Biochemist: The target is the antibiotic biosynthesis monooxygenase of Iodobacter ciconiae: MVGPVSPPPSNSNKHRPHTMSMYIFATLESLPHTVEEVRAVLRNMAVSSRQEPGCLHYQLLQSAEQPTLLHVFEEYKDAESISAHQASPHYQNYRQIISDKLARQPSVTIMTSLLTDRSGH

The starting binder is a nanobody, numbered sequentially along its chain: QVQLVESGGGLVQAGGSLRLSCAASGSITGIYFNGWYRQAPGKQRELVAAITTGGITQYADSVKGRFTISRDNAKNTVYLQMNSLKPGDTAVYYCNLMQLRGGYWQDYWGQGTQVTVSS

Co-folded model of the target and the binder:
């Protein structure tokens, strides 16, 4: 699930020195009694997503102050990789499983970095 | 609003071919991808094939080598070429489009087109 990016990223280049990562911040709110189930579903999503060639980072976070509030922070090498993530069987299964366990529709923000950084990759 | 119109289903003998089309219209934000799903009686809907706007494809194992998904971006149309059809491919086939709108992922579905493969 990806917004169009102004320039298409270059692909097929192993070194990709000028590729700008795409970041996703998603927020999910469980129902009071589904917190643990939602966490388990999201942990399984993380396992599969981290195996995607275009997924560079995938972190599951829980609000320290509101335990029903869960966040996913994701980094993809380009917009096409986000689309591939959403087309994947594990993403499609996740959205079928999660739909009746949330208080509201998840919110999603897609971002690019303002600072260039060398992550050791 | 996005509208999806499927066509190309029908009755075909085993071993035959069909080509499904899905034309999309309406408020498309430029973040979207398409999938074909199918649902046989008594079974859950399953992903058959998906394609990104850049042309990357994914297929269910049961259809690899027989089905091909493709896309005409100028027409906002997605196709599913189904070759070497088997009776087990009998199902209602649904086109799906997903886009980000207003900070939320939105799903759109066609009404479905019946594919029936006779032995």
């Amino acid at each position: 699930m990806v917004g169009p990016v102004s320039p298409p990223p270059s692909n097929s280049n192993k070194h990709r020195p000028h590729t700008m990562s795409m970041y996703i911040f998603a927020t999910l709110e469980s129902l009071p009694h589904t917190v643990e189930e939602v966490r388990a579903v999201l942990r399984n999503m993380a396992v599969s997503s981290r195996q995607e060639p275009g997924c560079l980072h995938y972190q599951l976070l829980q609000s320290a102050e509101q335990p029903t509030l869960l966040h996913v922070f994701e980094e993809y090498k380009d917009a096409e990789s986000i689309s591939a993530h959403q087309a994947s069987p594990h993403y499609q299964n996740y959205r079928q499983i999660i739909s009746d366990k949330l208080a509201r529709q998840p919110s999603v923000t897609i971002m690019t970095s303002l600072l260039t950084d060398r992550s050791g990759h | 609003q996005v509208q999806l119109v499927e066509s190309g289903g029908g009755l075909v003998q085993a071993g035959g071919s069909l080509r499904l089309s899905c034309a999309a219209s309406g408020s498309i934000t430029g973040i979207y991808f398409n999938g074909w799903y199918r649902q046989a009686p008594g079974k859950q809907r399953e992903l058959v094939a998906a394609i990104t706007t850049g042309g990357i494809t994914q297929y269910a194992d049961s259809v690899k080598g027989r089905f091909t998904i493709s896309r005409d971006n100028a027409k906002n149309t997605v196709y599913l070429q189904m070759n070497s059809l088997k009776p087990g491919d009998t199902a209602v086939y649904y086109c799906n489009l997903m886009q980000l709108r207003g900070g939320y992922w939105q799903d759109y579905w066609g009404q479905g087109t019946q594919v029936t493969v006779s032995s």

Where do they meet?

Structural biologist: Along the target's helical stretch from E80 to R95, and beside it at Q105 to I110, which runs into a strand. All structures and binding effects here come from prediction, not measurement. Each mutant is compared with its parent, the best design so far.

Biochemist: Is the binder mutant M98→P/L100→F likely to gain or lose affinity?

Structural biologist: It's predicted to lose a great deal. In the parent's CDR3, M98 rests against target Y91 and R95, and L100 against V108 and I110. The mutant has no reliable docking. Proline could distort the backbone, but this pair cannot separate the two changes.

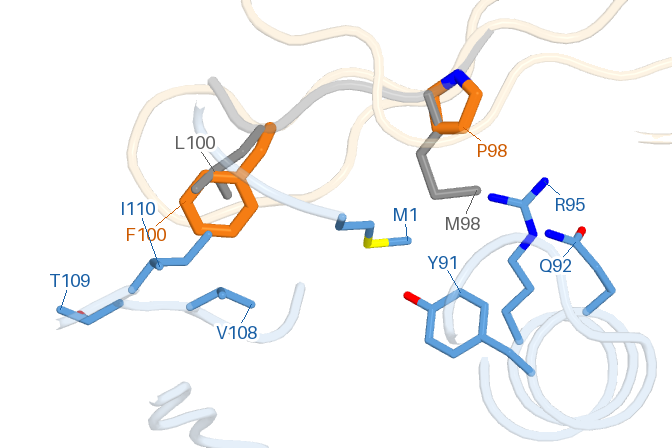
M98→P/L100→F laid onto the parent's pose near target Y91, R95, V108 and I110, with old side chains gray, new ones orange and target residues blue. Throughout, dashed lines are the polar contacts of just the one model drawn; the text goes by what most predictions agree on, which may be fewer bonds.

Biochemist: Is T52→K a gain-of-affinity change?

Structural biologist: No, predicted affinity falls sharply. T52 in CDR2 hydrogen-bonds to target E80 and lies against S83. Lysine might seem a natural partner for glutamate, but no convincing complex emerges. It is probably too long for this spot.

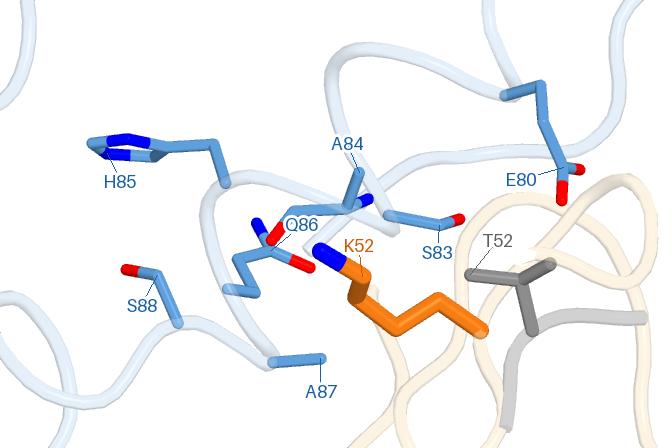
T52→K laid onto the parent's pose near target E80 and S83.

Biochemist: What's the likely effect of F33→V?

Structural biologist: A large gain in predicted binding. F33 in CDR1 leans on target Q86 and A87. Valine keeps both and adds S83, while binder Q58 now reaches target P89. The smaller side chain may let the helix settle closer. This becomes the parent.

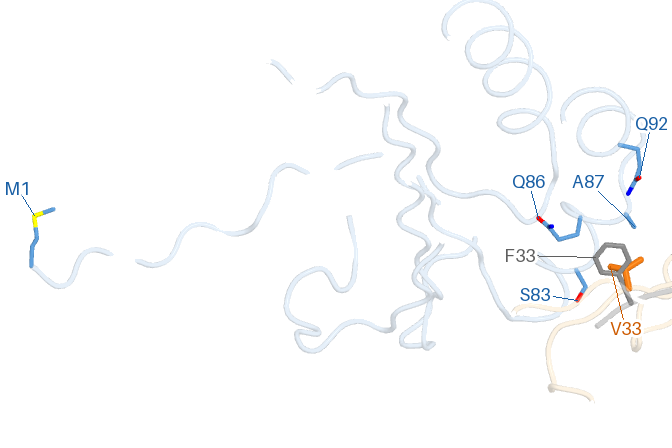
F33→V beside target S83, Q86 and A87.

Biochemist: Is the D107→E mutant a stronger binder?

Structural biologist: No, it's predicted to be much weaker. D107 in CDR3 forms a salt bridge with target R95. Glutamate preserves the charge, yet leaves the binder without a dependable placement. Its extra methylene may put the carboxylate out of position.

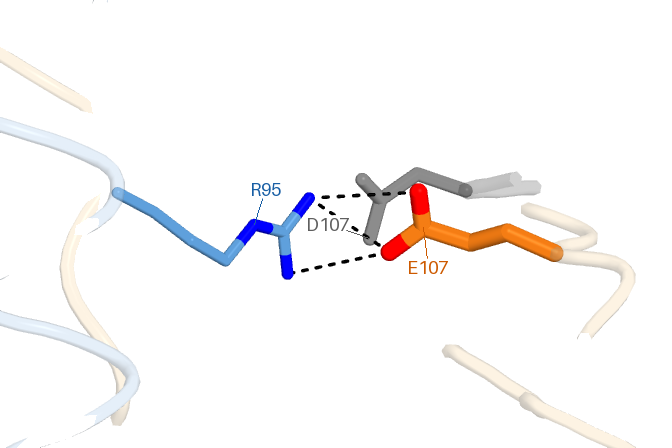
D107→E beside target R95.

Biochemist: Does D107→N make the binder less effective?

Structural biologist: Yes, far less effective in the model. Asparagine has aspartate's size without its charge. The R95 salt bridge disappears and the binder docks differently, with N107 hydrogen-bonding to target S83 and Q86. Both length and charge seem to matter, so D107 stays.

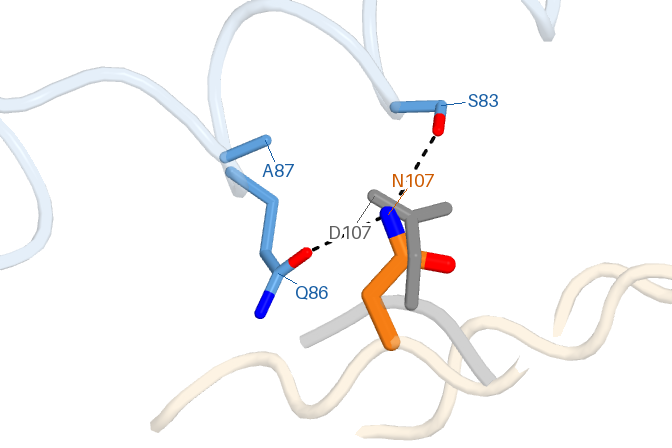
D107→N near target S83, Q86 and A87, with the parent laid onto the new pose.

Biochemist: Does L100→F alone strengthen the binder's hold?

Structural biologist: No, predicted binding stays roughly where it was. Phenylalanine covers target V108 and I110 as leucine does, and a backbone hydrogen bond appears between binder R45 and target Q96. The ring is tolerated, which points to proline as the trouble in the earlier pair, although the parent differs. Leucine stays.

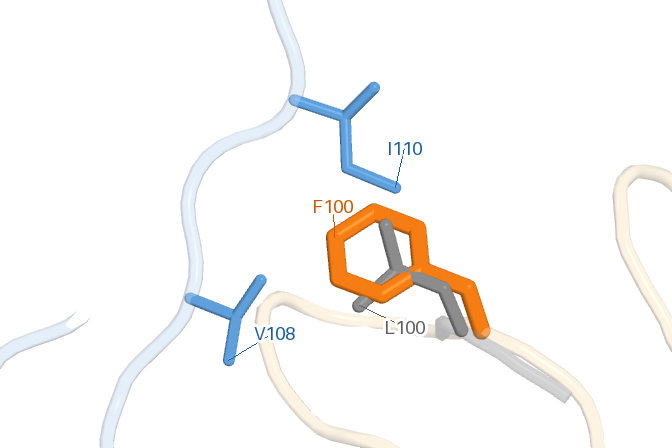
L100→F against target V108 and I110.

Biochemist: Would G54→S gain or lose affinity?

Structural biologist: It's expected to lose heavily. G54 in CDR2 hydrogen-bonds to target E80 through its backbone, and with serine the docking becomes uncertain. The hydroxyl might compete with that bond or disturb the turn, but the contacts don't settle it.

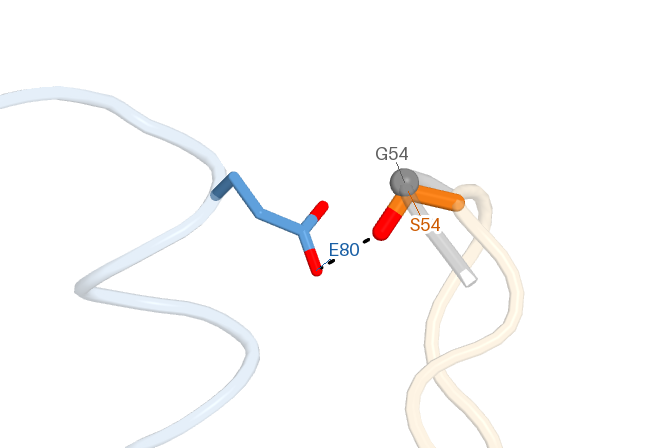
G54→S beside target E80.

Biochemist: Does T53→V bring a gain in affinity?

Structural biologist: No, computed affinity is essentially unchanged. This CDR2 position only grazes target E80 with either residue. Valine swaps threonine's hydroxyl for a methyl, so that hydroxyl apparently contributes little. The parent stands.

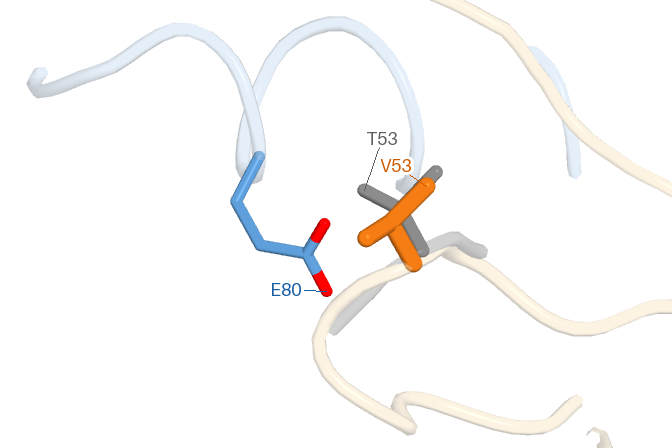
T53→V near target E80.

Biochemist: What should we expect from Q58→N?

Structural biologist: A gain in modelled binding. Q58 in CDR2 sits against target A87 and P89. Asparagine keeps P89 and hydrogen-bonds to the backbone of A87, so the shorter amide seems better placed for the end of this helix. Binder M98 also picks up contact with target R95. N58 carries forward.

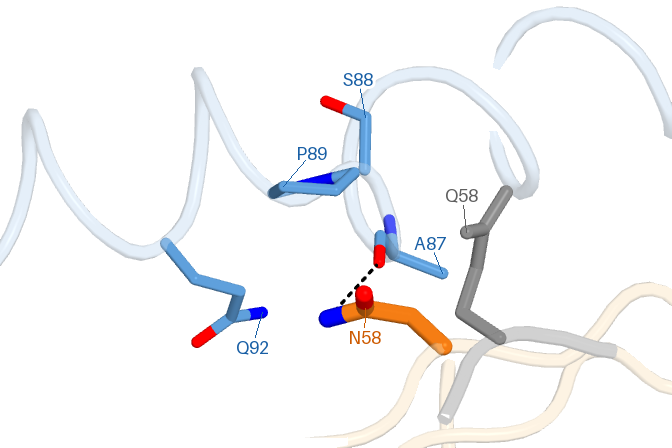
Q58→N beside target A87 and P89.

Biochemist: Is G103→P a stronger binder?

Structural biologist: No, it's predicted to bind about as well. G103 in CDR3 makes a backbone-to-backbone hydrogen bond with target V108. Proline retains it, presumably through its carbonyl, since it has no amide hydrogen. Binder I31 gains contact with target S83, while binder V33 loses target Q86. Glycine stays.

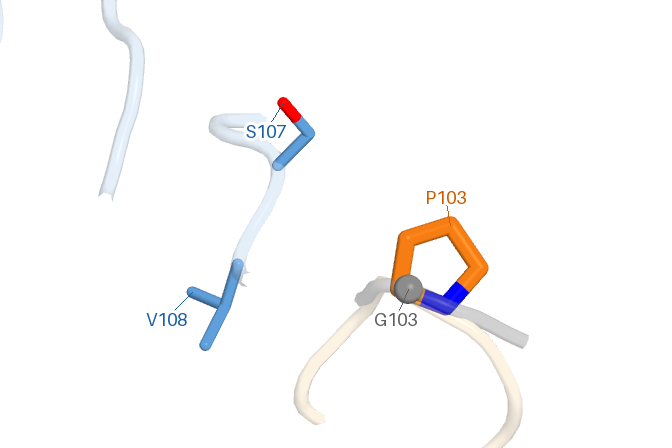
G103→P beside target S107 and V108.

Biochemist: Does G103→V leave the binder less effective?

Structural biologist: No, about equally effective in the prediction. The backbone bond survives, valine nestles against target S107 and V108, and binder I31 again meets target S83. The extra contact brings no clear benefit, suggesting that the main chain does the work here. The parent stands.

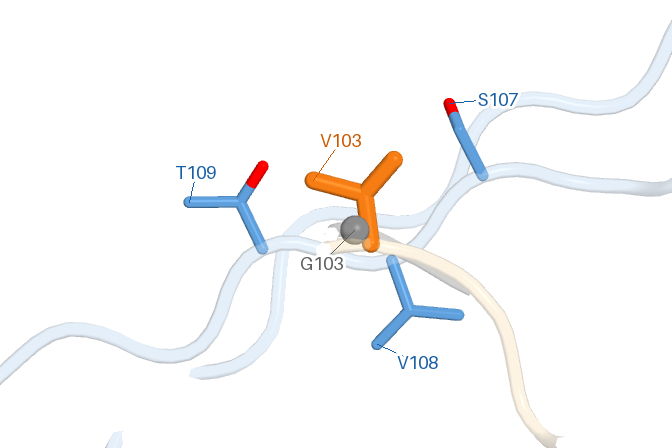
G103→V beside target S107, V108 and T109.

Biochemist: Does T53→P tighten the binder's grip?

Structural biologist: Yes, it strengthens modelled binding. Threonine skims target E80, and proline only skims E80 and S83, but neighboring binder T52 now packs against target A84. Since valine makes no difference, proline probably helps by shaping or stiffening CDR2. This is the new parent.

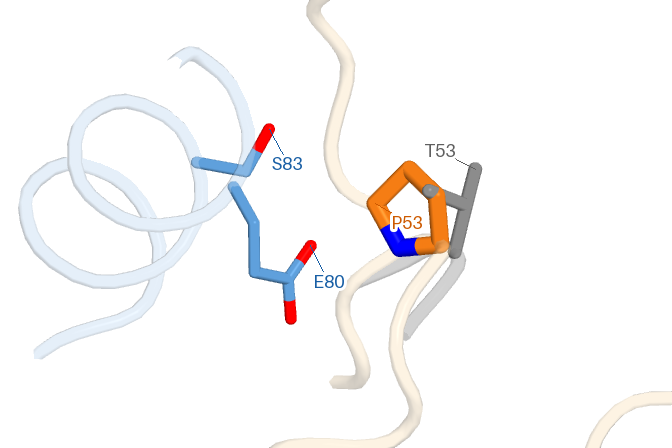
T53→P near target E80 and S83.

Biochemist: On this parent, is G103→P likely to gain or lose affinity?

Structural biologist: Likely neither; affinity is expected to hold. The backbone bond to target V108 persists as before. Stiffening this part of CDR3 seems to offer little, and glycine remains.

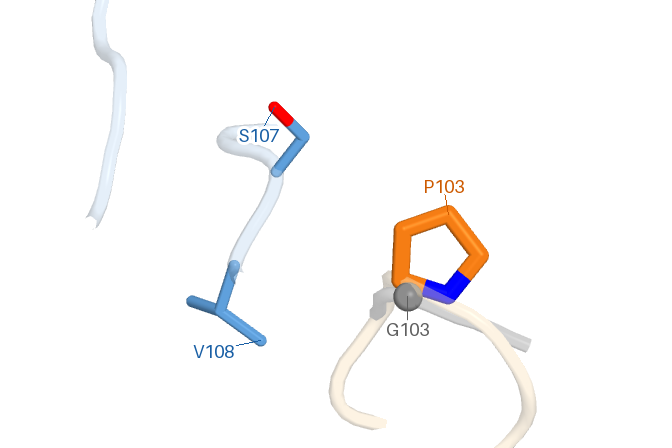
G103→P beside target S107 and V108.

Biochemist: Is T52→R a gain-of-affinity change?

Structural biologist: No, it greatly reduces predicted affinity. Threonine hydrogen-bonds to target E80 while tucked against S83 and A84. Arginine, like lysine, yields no trustworthy pose. A nearby acid apparently cannot compensate for a long, charged side chain in a snug position.

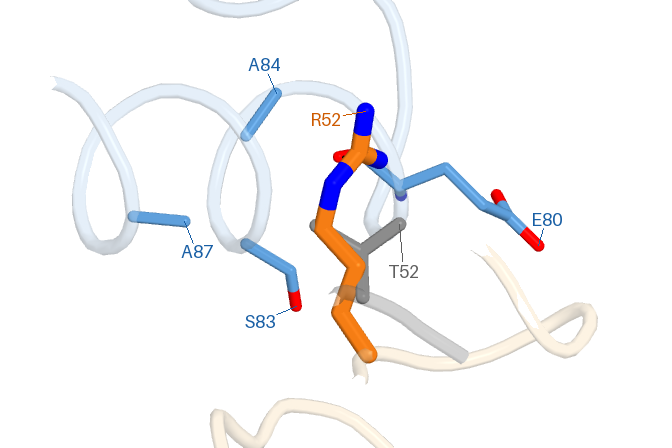
T52→R laid onto the parent's pose near target E80, S83 and A84.

Biochemist: What's the likely effect of M98→N/L100→Y?

Structural biologist: Predicted binding improves. In this parent, M98 packs against target Q86 and Y91, and asparagine trades that for a hydrogen bond to Q86. Tyrosine keeps leucine's contacts with target V108 and I110 and also hydrogen-bonds to their backbone, which a phenylalanine ring cannot do. Either change could account for the gain, and both carry forward.

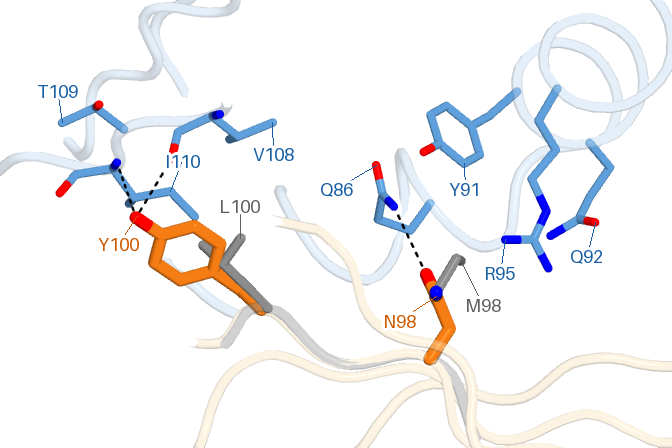
M98→N/L100→Y near target Q86, Y91, V108 and I110.

Biochemist: Is the G54→A mutant a stronger binder?

Structural biologist: No, it's expected to bind about as well. Alanine preserves the backbone bond to target E80 and adds some packing against it. A methyl fits, so serine's problem may be its hydroxyl, though the parents differ. Glycine stays.

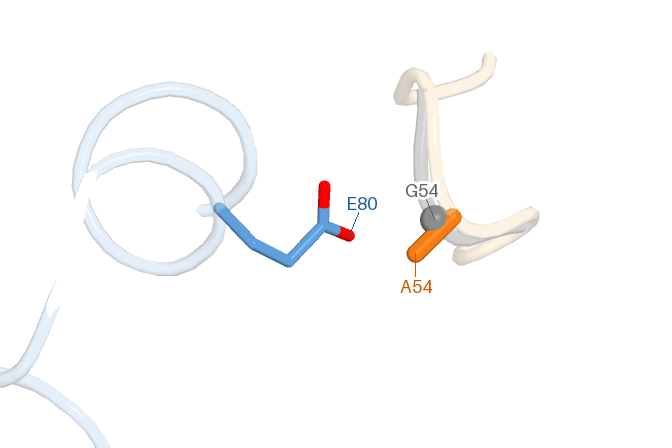
G54→A beside target E80.

Biochemist: Which design comes out best overall?

Structural biologist: The one carrying F33→V/T53→P/Q58→N/M98→N/L100→Y, with a confidently modelled interface and far better predicted binding than the start: QVQLVESGGGLVQAGGSLRLSCAASGSITGIYVNGWYRQAPGKQRELVAAITPGGITNYADSVKGRFTISRDNAKNTVYLQMNSLKPGDTAVYYCNLNQYRGGYWQDYWGQGTQVTVSS

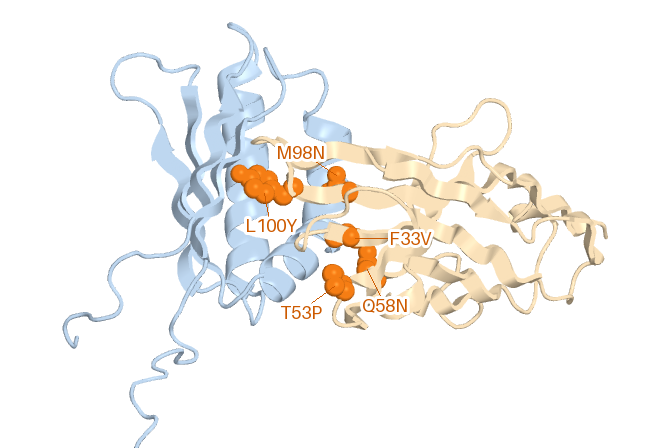
The whole final complex, with the target pale blue, the binder pale orange and side chains that differ from the start as orange spheres.

Biochemist: So what does this target want from a binder?

Structural biologist: Along the helices, the predictions favor compact, well-placed side chains. Binder V33 fits against target S83, Q86 and A87, and N58 bonds to the backbone of A87. T52 and the backbone of G54 hold target E80, with proline between them probably setting the loop. Binder D107 supplies a short acid for target R95.

At the strand, they favor hydrophobic cover combined with backbone hydrogen bonds. Binder Y100 offers both to target V108 and I110, though its benefit is seen only together with N98, which bonds to target Q86. Binder position 103 bonds to the same strand and accepts glycine, proline or valine. Binder Y37, Y104 and W105 add aromatic and polar contacts, but their importance is untested.

The predictions argue against long basic residues at binder position 52, serine at 54, a longer or neutral replacement at 107, and probably proline at 98.